The target is a bacterial lactoylglutathione lyase.

Target sequence: MKFAYTILYVQNVPESVTFYEKAFSLKPRFIHESNQYAEMETGGTALAFAAIDLAQSNLPKGFLPNSRSTPPAGIEIGLVSEDVPAAFDQAIQAGAIAVVEPKIKPWGQIVAYVRDLDGILVEICSPI

Starting minibinder sequence: GEERERRIKELEKQLLRLAREAYKRLRELFKKAFGKSLVDYDPNDPKEKRVMEAGRRLFRFFAENYENMSEEELKAEREKYFEEIKKILQ

Backbone model:
Amino acid sequence: MKFAYTILYVQNVPESVTFYEKAFSLKPRFIHESNQYAEMETGGTALAFAAIDLAQSNLPKGFLPNSRSTPPAGIEIGLVSEDVPAAFDQAIQAGAIAVVEPKIKPWGQIVAYVRDLDGILVEICSPI
Amino acid sequence: GEERERRIKELEKQLLRLAREAYKRLRELFKKAFGKSLVDYDPNDPKEKRVMEAGRRLFRFFAENYENMSEEELKAEREKYFEEIKKILQ
């Protein structure tokens, strides 16, 4: 087995792609013509987006949708930056919700937390 | 109390400033030596690994000592870590 995809279920796939470009300086790999699926250029494992309607059509018993009006699901996306305070400020300016401001952890890493358009938890951390 | 909390917040701001300054220096040295961003370091390259381990020890030193050392003392110890890094890169 290989860890090939992390797929985020979102309200609007093109909007999430634009948000991740502006907030985190990620680039799209492609957006499907249906606008129901997209991948970001994130190396060997794709960070991807699927529209909630597409995900619901594949999961007849449903799922708990991500929302800014509820606590985030018990999962996070980790993104590495050389300048976590600057990356945090960039994310906030692009419309992310601040959760935890940049702080130094006991092991020395600078870590911050934001929520994306759909309330998905994103950790921004330093390489070391 | 409120005075203690204010003092800790001041020290945390100082710590973040010191760490950010150190990351900037490390980023610049690393890019000059290896031609790439810190986020792309190769943990299998012995020289890159040694530089990043020295950086990691510096940041851990900051995290462990910022409440008990002055900014001047923290900066003095920081310079020892960057002297080590420069020797690795010679």

All structures and binding outcomes described here are computational predictions, and none has been measured.

## Round 1

Binder Leu38, a loop residue touching target Glu82 and Pro127, changes to Phe, and binder Ala63, against target Pro106, changes to Met. Predicted affinity is lower than for the starting design, which remains the baseline. Met63 reaches target Ile104, but Phe38 lacks the backbone hydrogen bond that Leu38 makes to target Glu82. The added bulk may shift the binder, though neither substitution is tested alone.

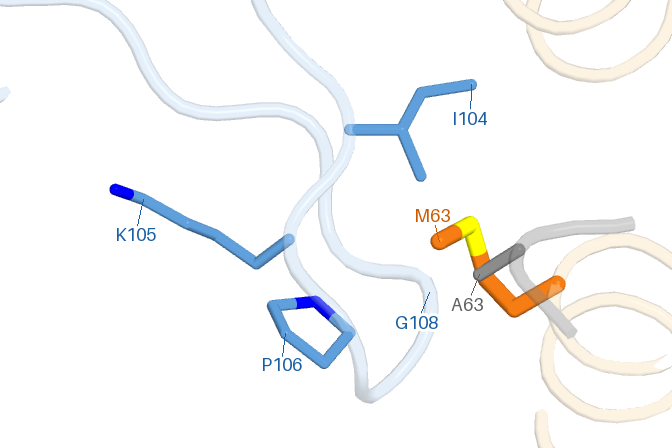
Ala63 to Met near target Ile104 and Pro106, with the old side chain gray, the new one orange and target residues blue. Only one of the repeated predictions is pictured each time, with dashes for its possible hydrogen bonds; the description keeps to bonds found in a majority of the models.

## Round 2

The substitutions are Leu38 to Arg in the loop, and Met52 to Glu, Phe59 to Asn and Ala63 to Gly in helix 2. The original helix residues cover target Ile128, Gly108 and Pro106. The variant ranks far worse, and no reliable binding arrangement emerges. Charged and polar groups probably suit this largely nonpolar patch poorly, and glycine may loosen the helix.

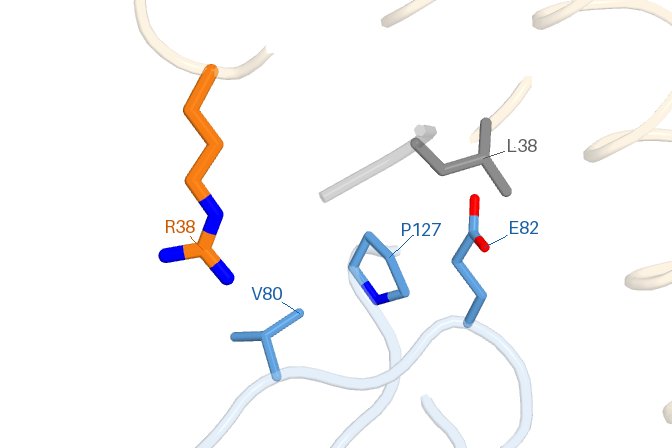
Leu38 to Arg, superimposed on the earlier design's pose, near target Val80, Glu82 and Pro127.

## Round 3

Arg20 to Lys alters a helix 1 residue that pairs with target Asp83 and rests on Pro85, while Arg56 to Ala shortens a neighbor of target Ile128. The calculation disfavors the pair. Ala56 still meets target Ile128, but Lys20 loses both the salt bridge and the packing, which may explain the decline.

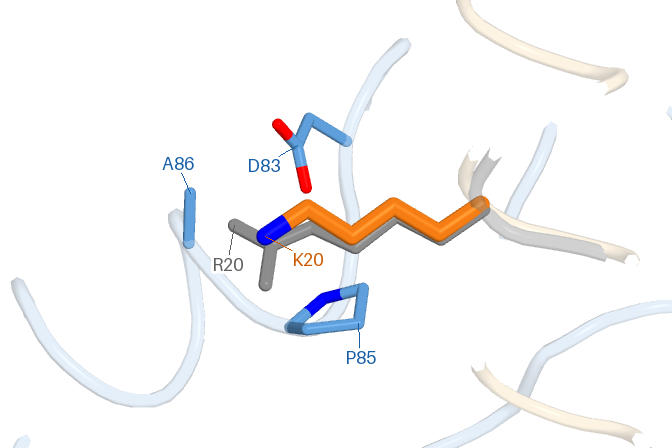
Arg20 to Lys beside target Asp83 and Pro85.

## Round 4

Arg20 to Asn and Leu38 to Asp change the partners of target Asp83 and Glu82. Arg60 to Gln and Ala63 to Phe change residues beside target Pro106. Predicted affinity is much lower, and the binder cannot be placed with confidence. Repulsion between binder Asp38 and target Glu82 is one plausible cause.

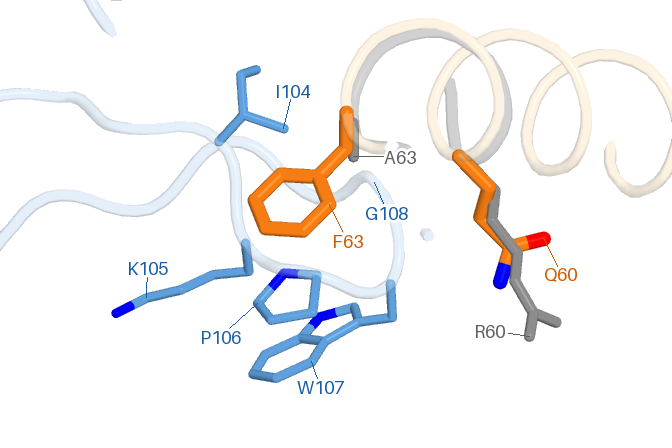
Ala63 to Phe and Arg60 to Gln near target Ile104, Pro106 and Trp107.

## Round 5

This round combines Arg20 to Pro, Leu26 to Phe, Leu38 to Phe and Phe59 to Leu. Arg20 and Leu38 engage the target's acidic loop, Leu26 grazes target Ile128, and Phe59 lies against it. The design is strongly disfavored. Its placement is too uncertain to interpret, but proline probably disrupts helix 1.

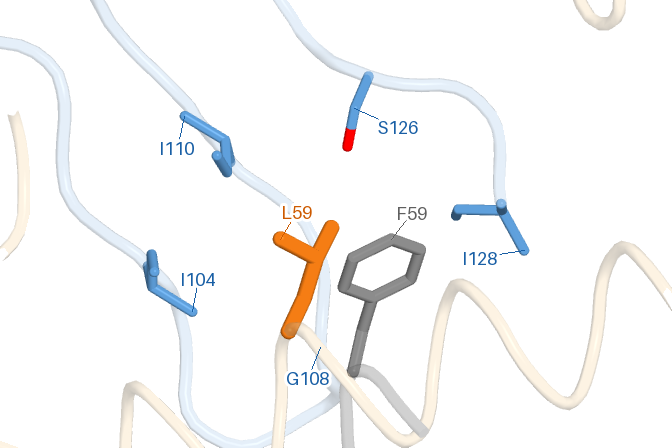
Phe59 to Leu near target Gly108, Ile110 and Ile128.

## Round 6

The substitutions are Arg20 to Thr, Tyr23 to Leu, Arg27 to Val and Phe59 to Met. Tyr23 touches target Ile110 and hydrogen bonds to target Ser126 and the Ile128 backbone. Arg20 and Arg27 meet target Asp83 and Glu82, and Phe59 covers target Gly108 and Ile128.

Predicted affinity is higher, and all four enter the baseline. Thr20 and Val27 rest on target Pro85 and Glu82, Leu23 keeps only target Ile128, and Met59 adds target Ile110. The gain comes despite losing the Arg20 salt bridge and both tyrosine hydrogen bonds, so smaller or more flexible side chains may fit this surface better.

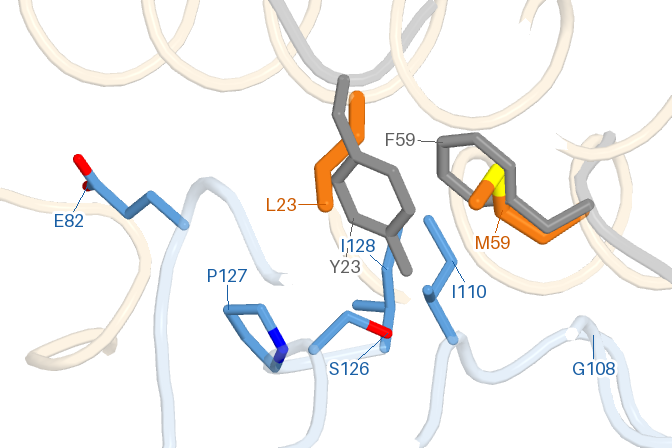
Tyr23 to Leu and Phe59 to Met around target Ile110, Ser126 and Ile128.

## Round 7

Met52 to Phe, Met59 to Leu and Ala63 to Val alter the helix 2 face that covers target Ile128, Ile110 and Pro106. Tyr81 to Phe lies outside the interface. The variant ranks worse. Phe52 and Val63 gain contacts, but Leu59 misses target Ile110 and binder Leu38 loses its hydrogen bond. Branched leucine may lack the reach of methionine.

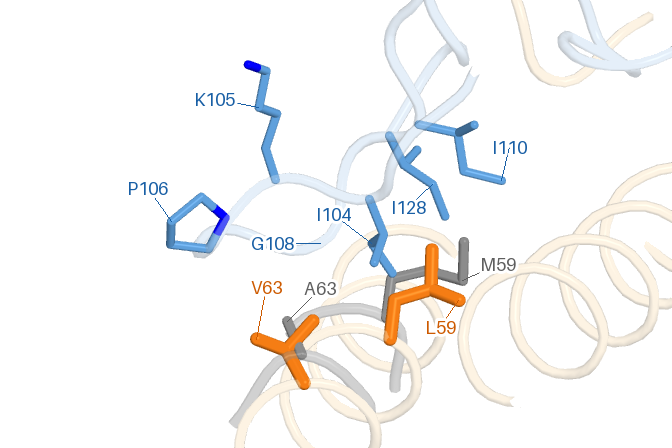
Ala63 to Val and Met59 to Leu near target Ile104, Pro106 and Ile110.

## Round 8

Leu23 to Phe and Met59 to Asn replace two partners of target Ile128, while Ile8 to Leu and Leu18 to Ile involve no lasting target contact. Predicted affinity falls sharply. Phe23 spreads over more of the target, and Asn59 hydrogen bonds to the target Ile128 backbone. However, binder positions 19 and 59 both lose target Ile110, suggesting that the new bond cannot replace nonpolar packing.

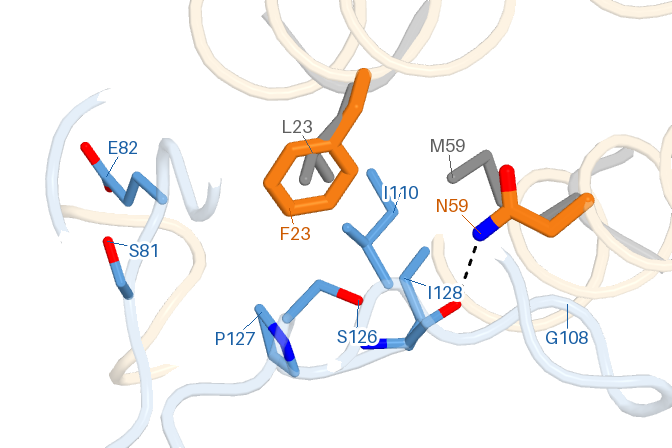
Leu23 to Phe and Met59 to Asn near target Glu82, Ile110 and Ile128.

## Round 9

Tyr41 to Ser in the loop and Phe61 to Tyr in helix 2 change residues that do not consistently touch the target. The ranking is essentially unchanged, and the baseline stays. Neither new side chain engages the target, which probably explains the tolerance.

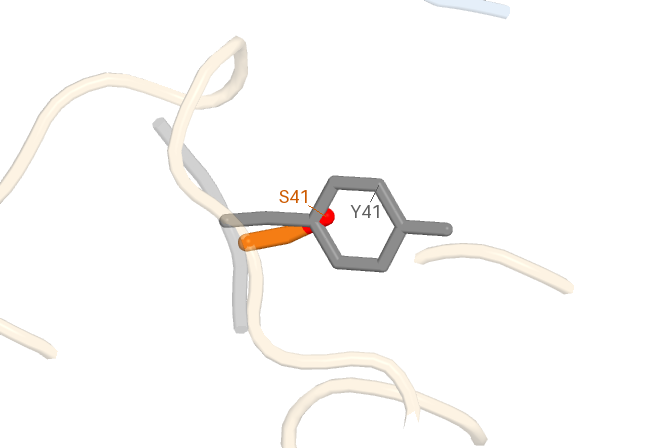
Tyr41 to Ser, with no target residue close enough to draw.

## Round 10

Ala19 to Ile enlarges a residue facing target Ile104 and Ile110, and Lys24 to Arg alters a salt bridge partner of target Asp83. Leu23 to Tyr and Leu38 to Phe add rings beside target Ile128 and Pro127. The calculation strongly disfavors the set. Tyr23 recovers its hydrogen bonds, but the salt bridge disappears, and binder Met52 and Met59 lose target Ile128 and Ile110, respectively. The combined bulk may hold helix 2 away.

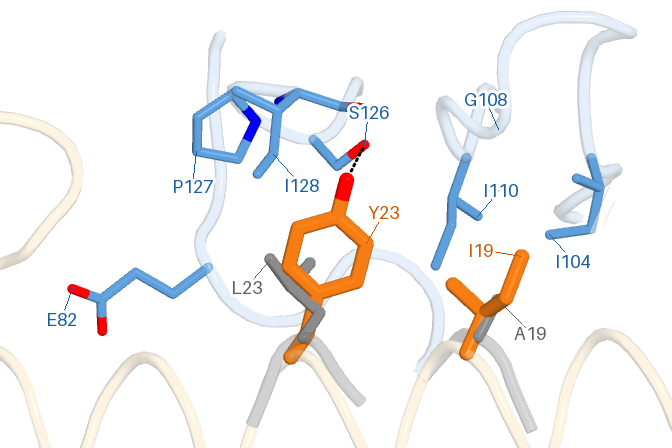
Leu23 to Tyr and Ala19 to Ile near target Ile104, Ile110 and Ser126.

## Round 11

Leu23 to Gln and Val27 to Asn put amides where the binder touches target Ile128 and Glu82, and Glu64 to Gln lies off the interface. Predicted affinity is about the same, so the baseline is retained. Gln23 and Asn27 hydrogen bond to target Ser126 and Glu82, while binder Leu38 loses its backbone bond. The new bonds may only repay that loss and the cost of shedding water.

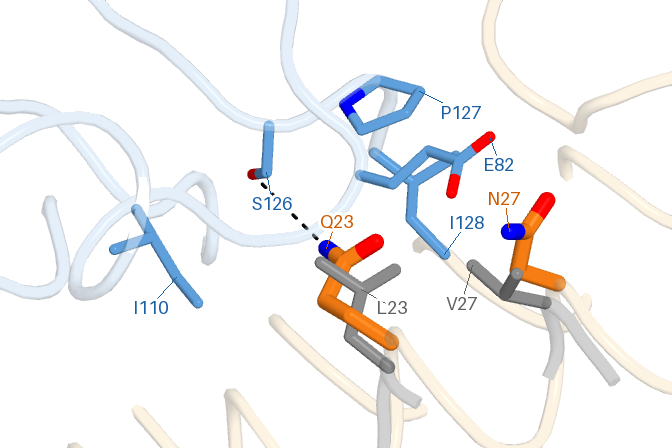
Leu23 to Gln and Val27 to Asn beside target Glu82 and Ser126.

## Round 12

The substitutions are Leu38 to Arg beside target Pro127, Gly55 to Trp at the edge of target Ile128, and Met59 to Gln over target Gly108, Ile110 and Ile128. The design ranks far worse, with no dependable model of the complex. Tryptophan may not fit where glycine sits, and the other two substitutions make nonpolar contact sites polar.

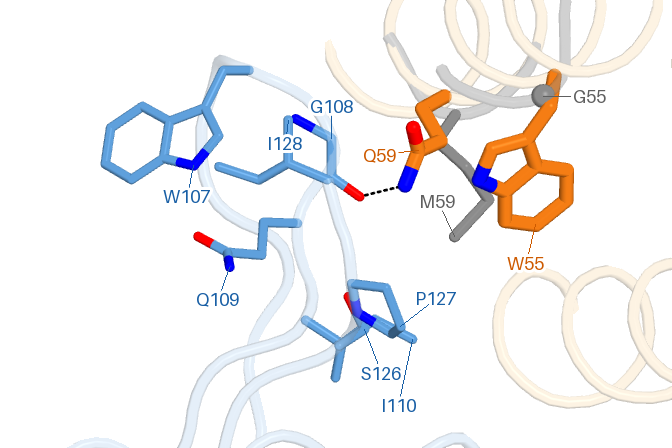
Met59 to Gln and Gly55 to Trp near target Gly108, Ile110 and Ile128.

## Round 13

Met52 to Trp, Gly55 to Asp and Met59 to Leu surround target Ile128, and Arg60 to Val changes the partner of target Trp107. Predicted affinity is much lower. Leu59 retains only target Gly108, binder Leu23 loses target Ile128, and Asp55 finds no stable partner. Disrupted packing around the target's terminal isoleucine is the likely cost.

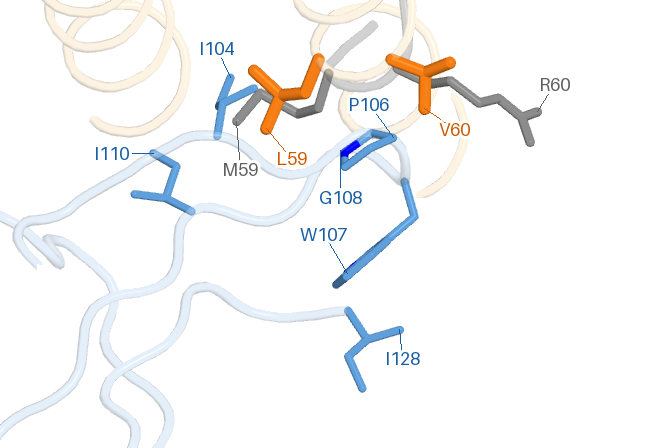
Met59 to Leu and Arg60 to Val near target Trp107, Gly108 and Ile128.

## Round 14

This round makes Leu26 to Ile, Leu38 to Ile and Val39 to Ile. Leu26 only brushes target Ile128, Leu38 meets target Glu82 and Pro127, and Val39 touches target Val80. The variant ranks better and becomes the baseline. Ile26 now rests against target Ile128, and Ile39 extends across target Val80, Ser81, Glu82 and Pro127. Ile38 exchanges its backbone bond to target Glu82 for packing. Broader surface contact probably underlies the joint gain.

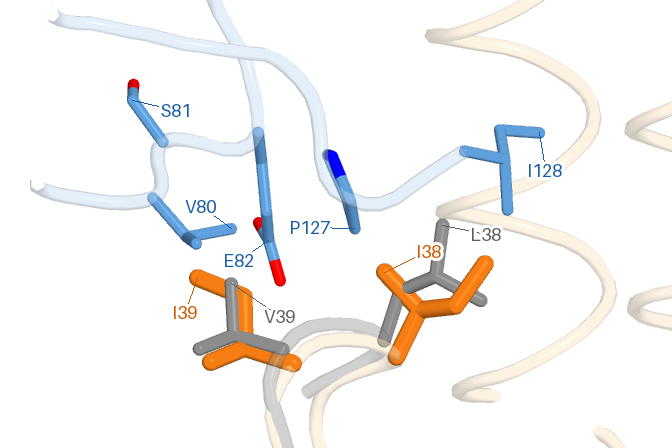
Val39 to Ile and Leu38 to Ile against target Val80, Ser81, Glu82 and Pro127.

## Round 15

Ile38 to Leu reverts a residue lying on target Glu82 and Pro127, and Arg56 to Pro changes a contact with target Ile128. The pair is heavily disfavored. Leu38 regains its backbone bond and Pro56 still touches target Ile128, so the contacts explain little. Since earlier baselines tolerate Leu38, distortion of helix 2 by proline is the likelier cause.

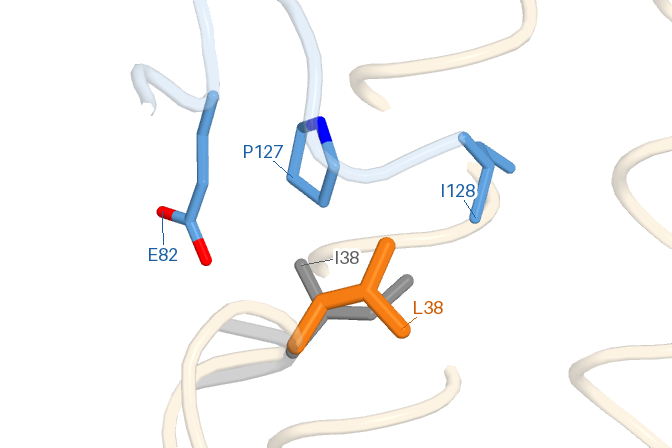
Ile38 to Leu near target Glu82, Pro127 and Ile128.

## Round 16

Leu23 to Val and Val27 to Ala shrink the helix 1 residues facing target Ile128 and Glu82. Predicted affinity rises, and both join the baseline. Although smaller, Val23 touches target Glu82, Ser126, Pro127 and Ile128, while Ala27 keeps its contact. Binder Leu16 and Thr20 settle on target Pro85, suggesting that shorter side chains let the whole helix approach more closely.

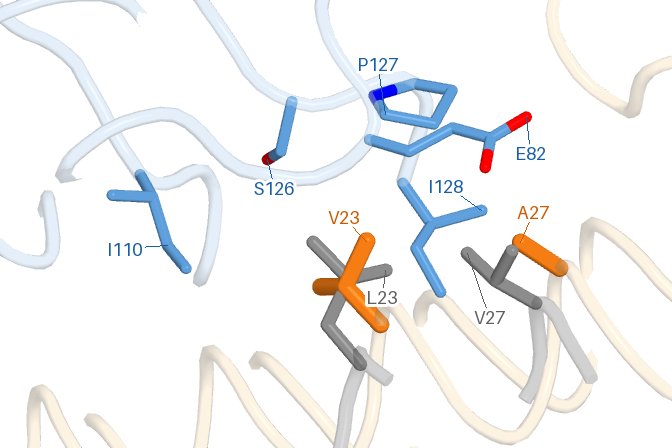
Leu23 to Val and Val27 to Ala near target Glu82, Ser126, Pro127 and Ile128.

## Round 17

Ile26 to Leu, Ala27 to Val and Ile39 to Val revert residues touching target Ile128, Glu82 and the Val80 to Glu82 stretch, respectively. Asn68 to Glu lies away from the target. The design ranks worse. Val39 keeps only target Val80, binder Val23 loses target Ile128, and binder Ser37 loses its hydrogen bond to target Glu82. The reversions appear to loosen both loop and helix.

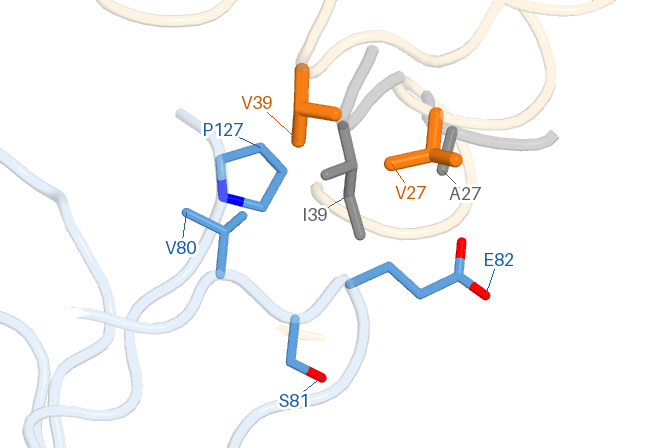
Ile39 to Val and Ala27 to Val near target Val80, Ser81 and Glu82.

## Round 18

Ala19 to Thr alters the contact with target Ile104 and Ile110, and Ser37 to Phe replaces a hydrogen bond partner of target Glu82. Predicted affinity drops steeply. Thr19 keeps its contacts, but Phe37 hardly reaches target Glu82, and binder Ile38 and Ile39 also leave it. The serine may anchor the loop, although a penalty from threonine cannot be excluded.

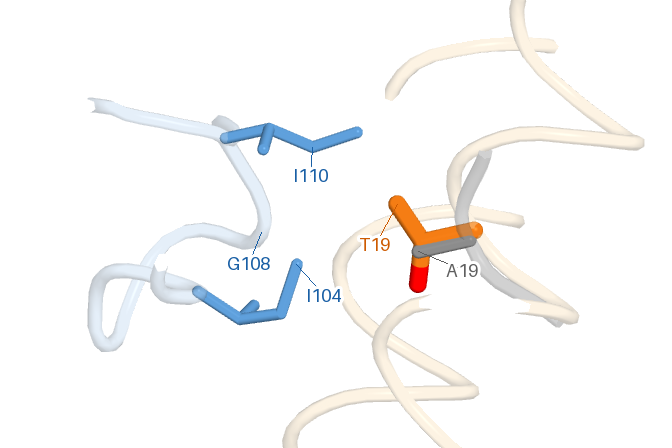
Ala19 to Thr beside target Ile104 and Ile110.

## Round 19

Val23 to Ile, Ala27 to Val and Ile39 to Val change three neighbors of target Glu82, and Met59 to Phe changes the residue over target Gly108, Ile110 and Ile128. The calculation disfavors the variant, and the baseline stands. Ile23 trades target Ile128 for Ile110, which Phe59 no longer reaches. Val39 covers less surface, and binder Ser37 again loses its bond. As in round 17, the Val27 and Val39 combination may seat the binder less closely.

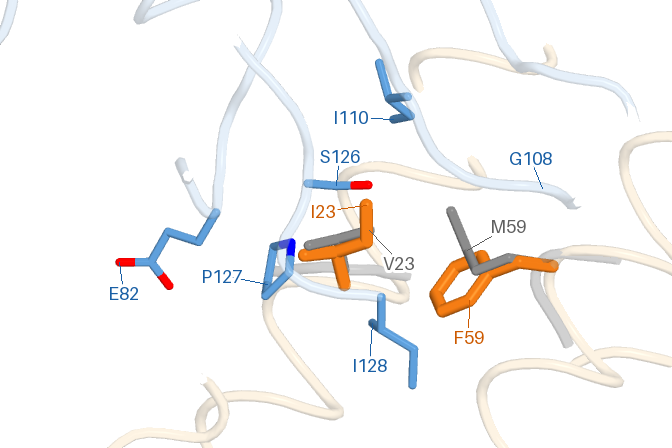
Val23 to Ile and Met59 to Phe near target Glu82, Ile110 and Ile128.

## Final design and target preferences

The best design carries the substitutions of rounds 6, 14 and 16. Its modelled interface is confident, and its predicted affinity is far higher than that of the start.

Final sequence: GEERERRIKELEKQLLRLATEAVKRIAELFKKAFGKSIIDYDPNDPKEKRVMEAGRRLMRFFAENYENMSEEELKAEREKYFEEIKKILQ

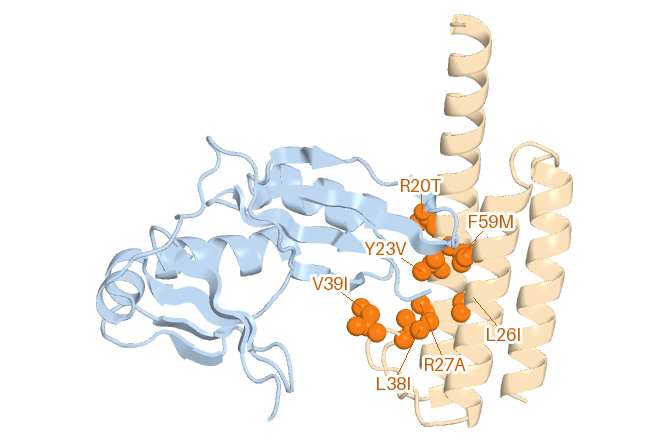
The final complex, with the target pale blue, the binder pale orange and side chains that differ from the start as orange spheres.

The predictions favor close, mostly nonpolar packing around target Ile128, Ile110 and Pro127, although individual preferences are inferred from grouped substitutions. On binder helix 1, they favor compact residues (Ala19, Thr20, Val23 and Ala27), flanked by Leu15 on target Ile104, Leu16 on target Pro85 and Pro102, and Ile26 on target Ile128. On helix 2, flexible Met59 spans target Gly108, Ile110 and Ile128, supported by binder Met52 and Arg56. In the binder loop, branched Ile38 and Ile39 cover target Val80 to Glu82 and Pro127. The favored design keeps polar links from binder Ser37 to target Glu82 and from binder Lys24 to target Asp83.

The calculation disfavors designs with proline in the interface helices, aromatic or charged residues at binder position 38, polar residues or leucine at 59, or added bulk at 19, 37 or 55. Extra hydrogen bonds bring no predicted benefit when they come at the expense of close packing.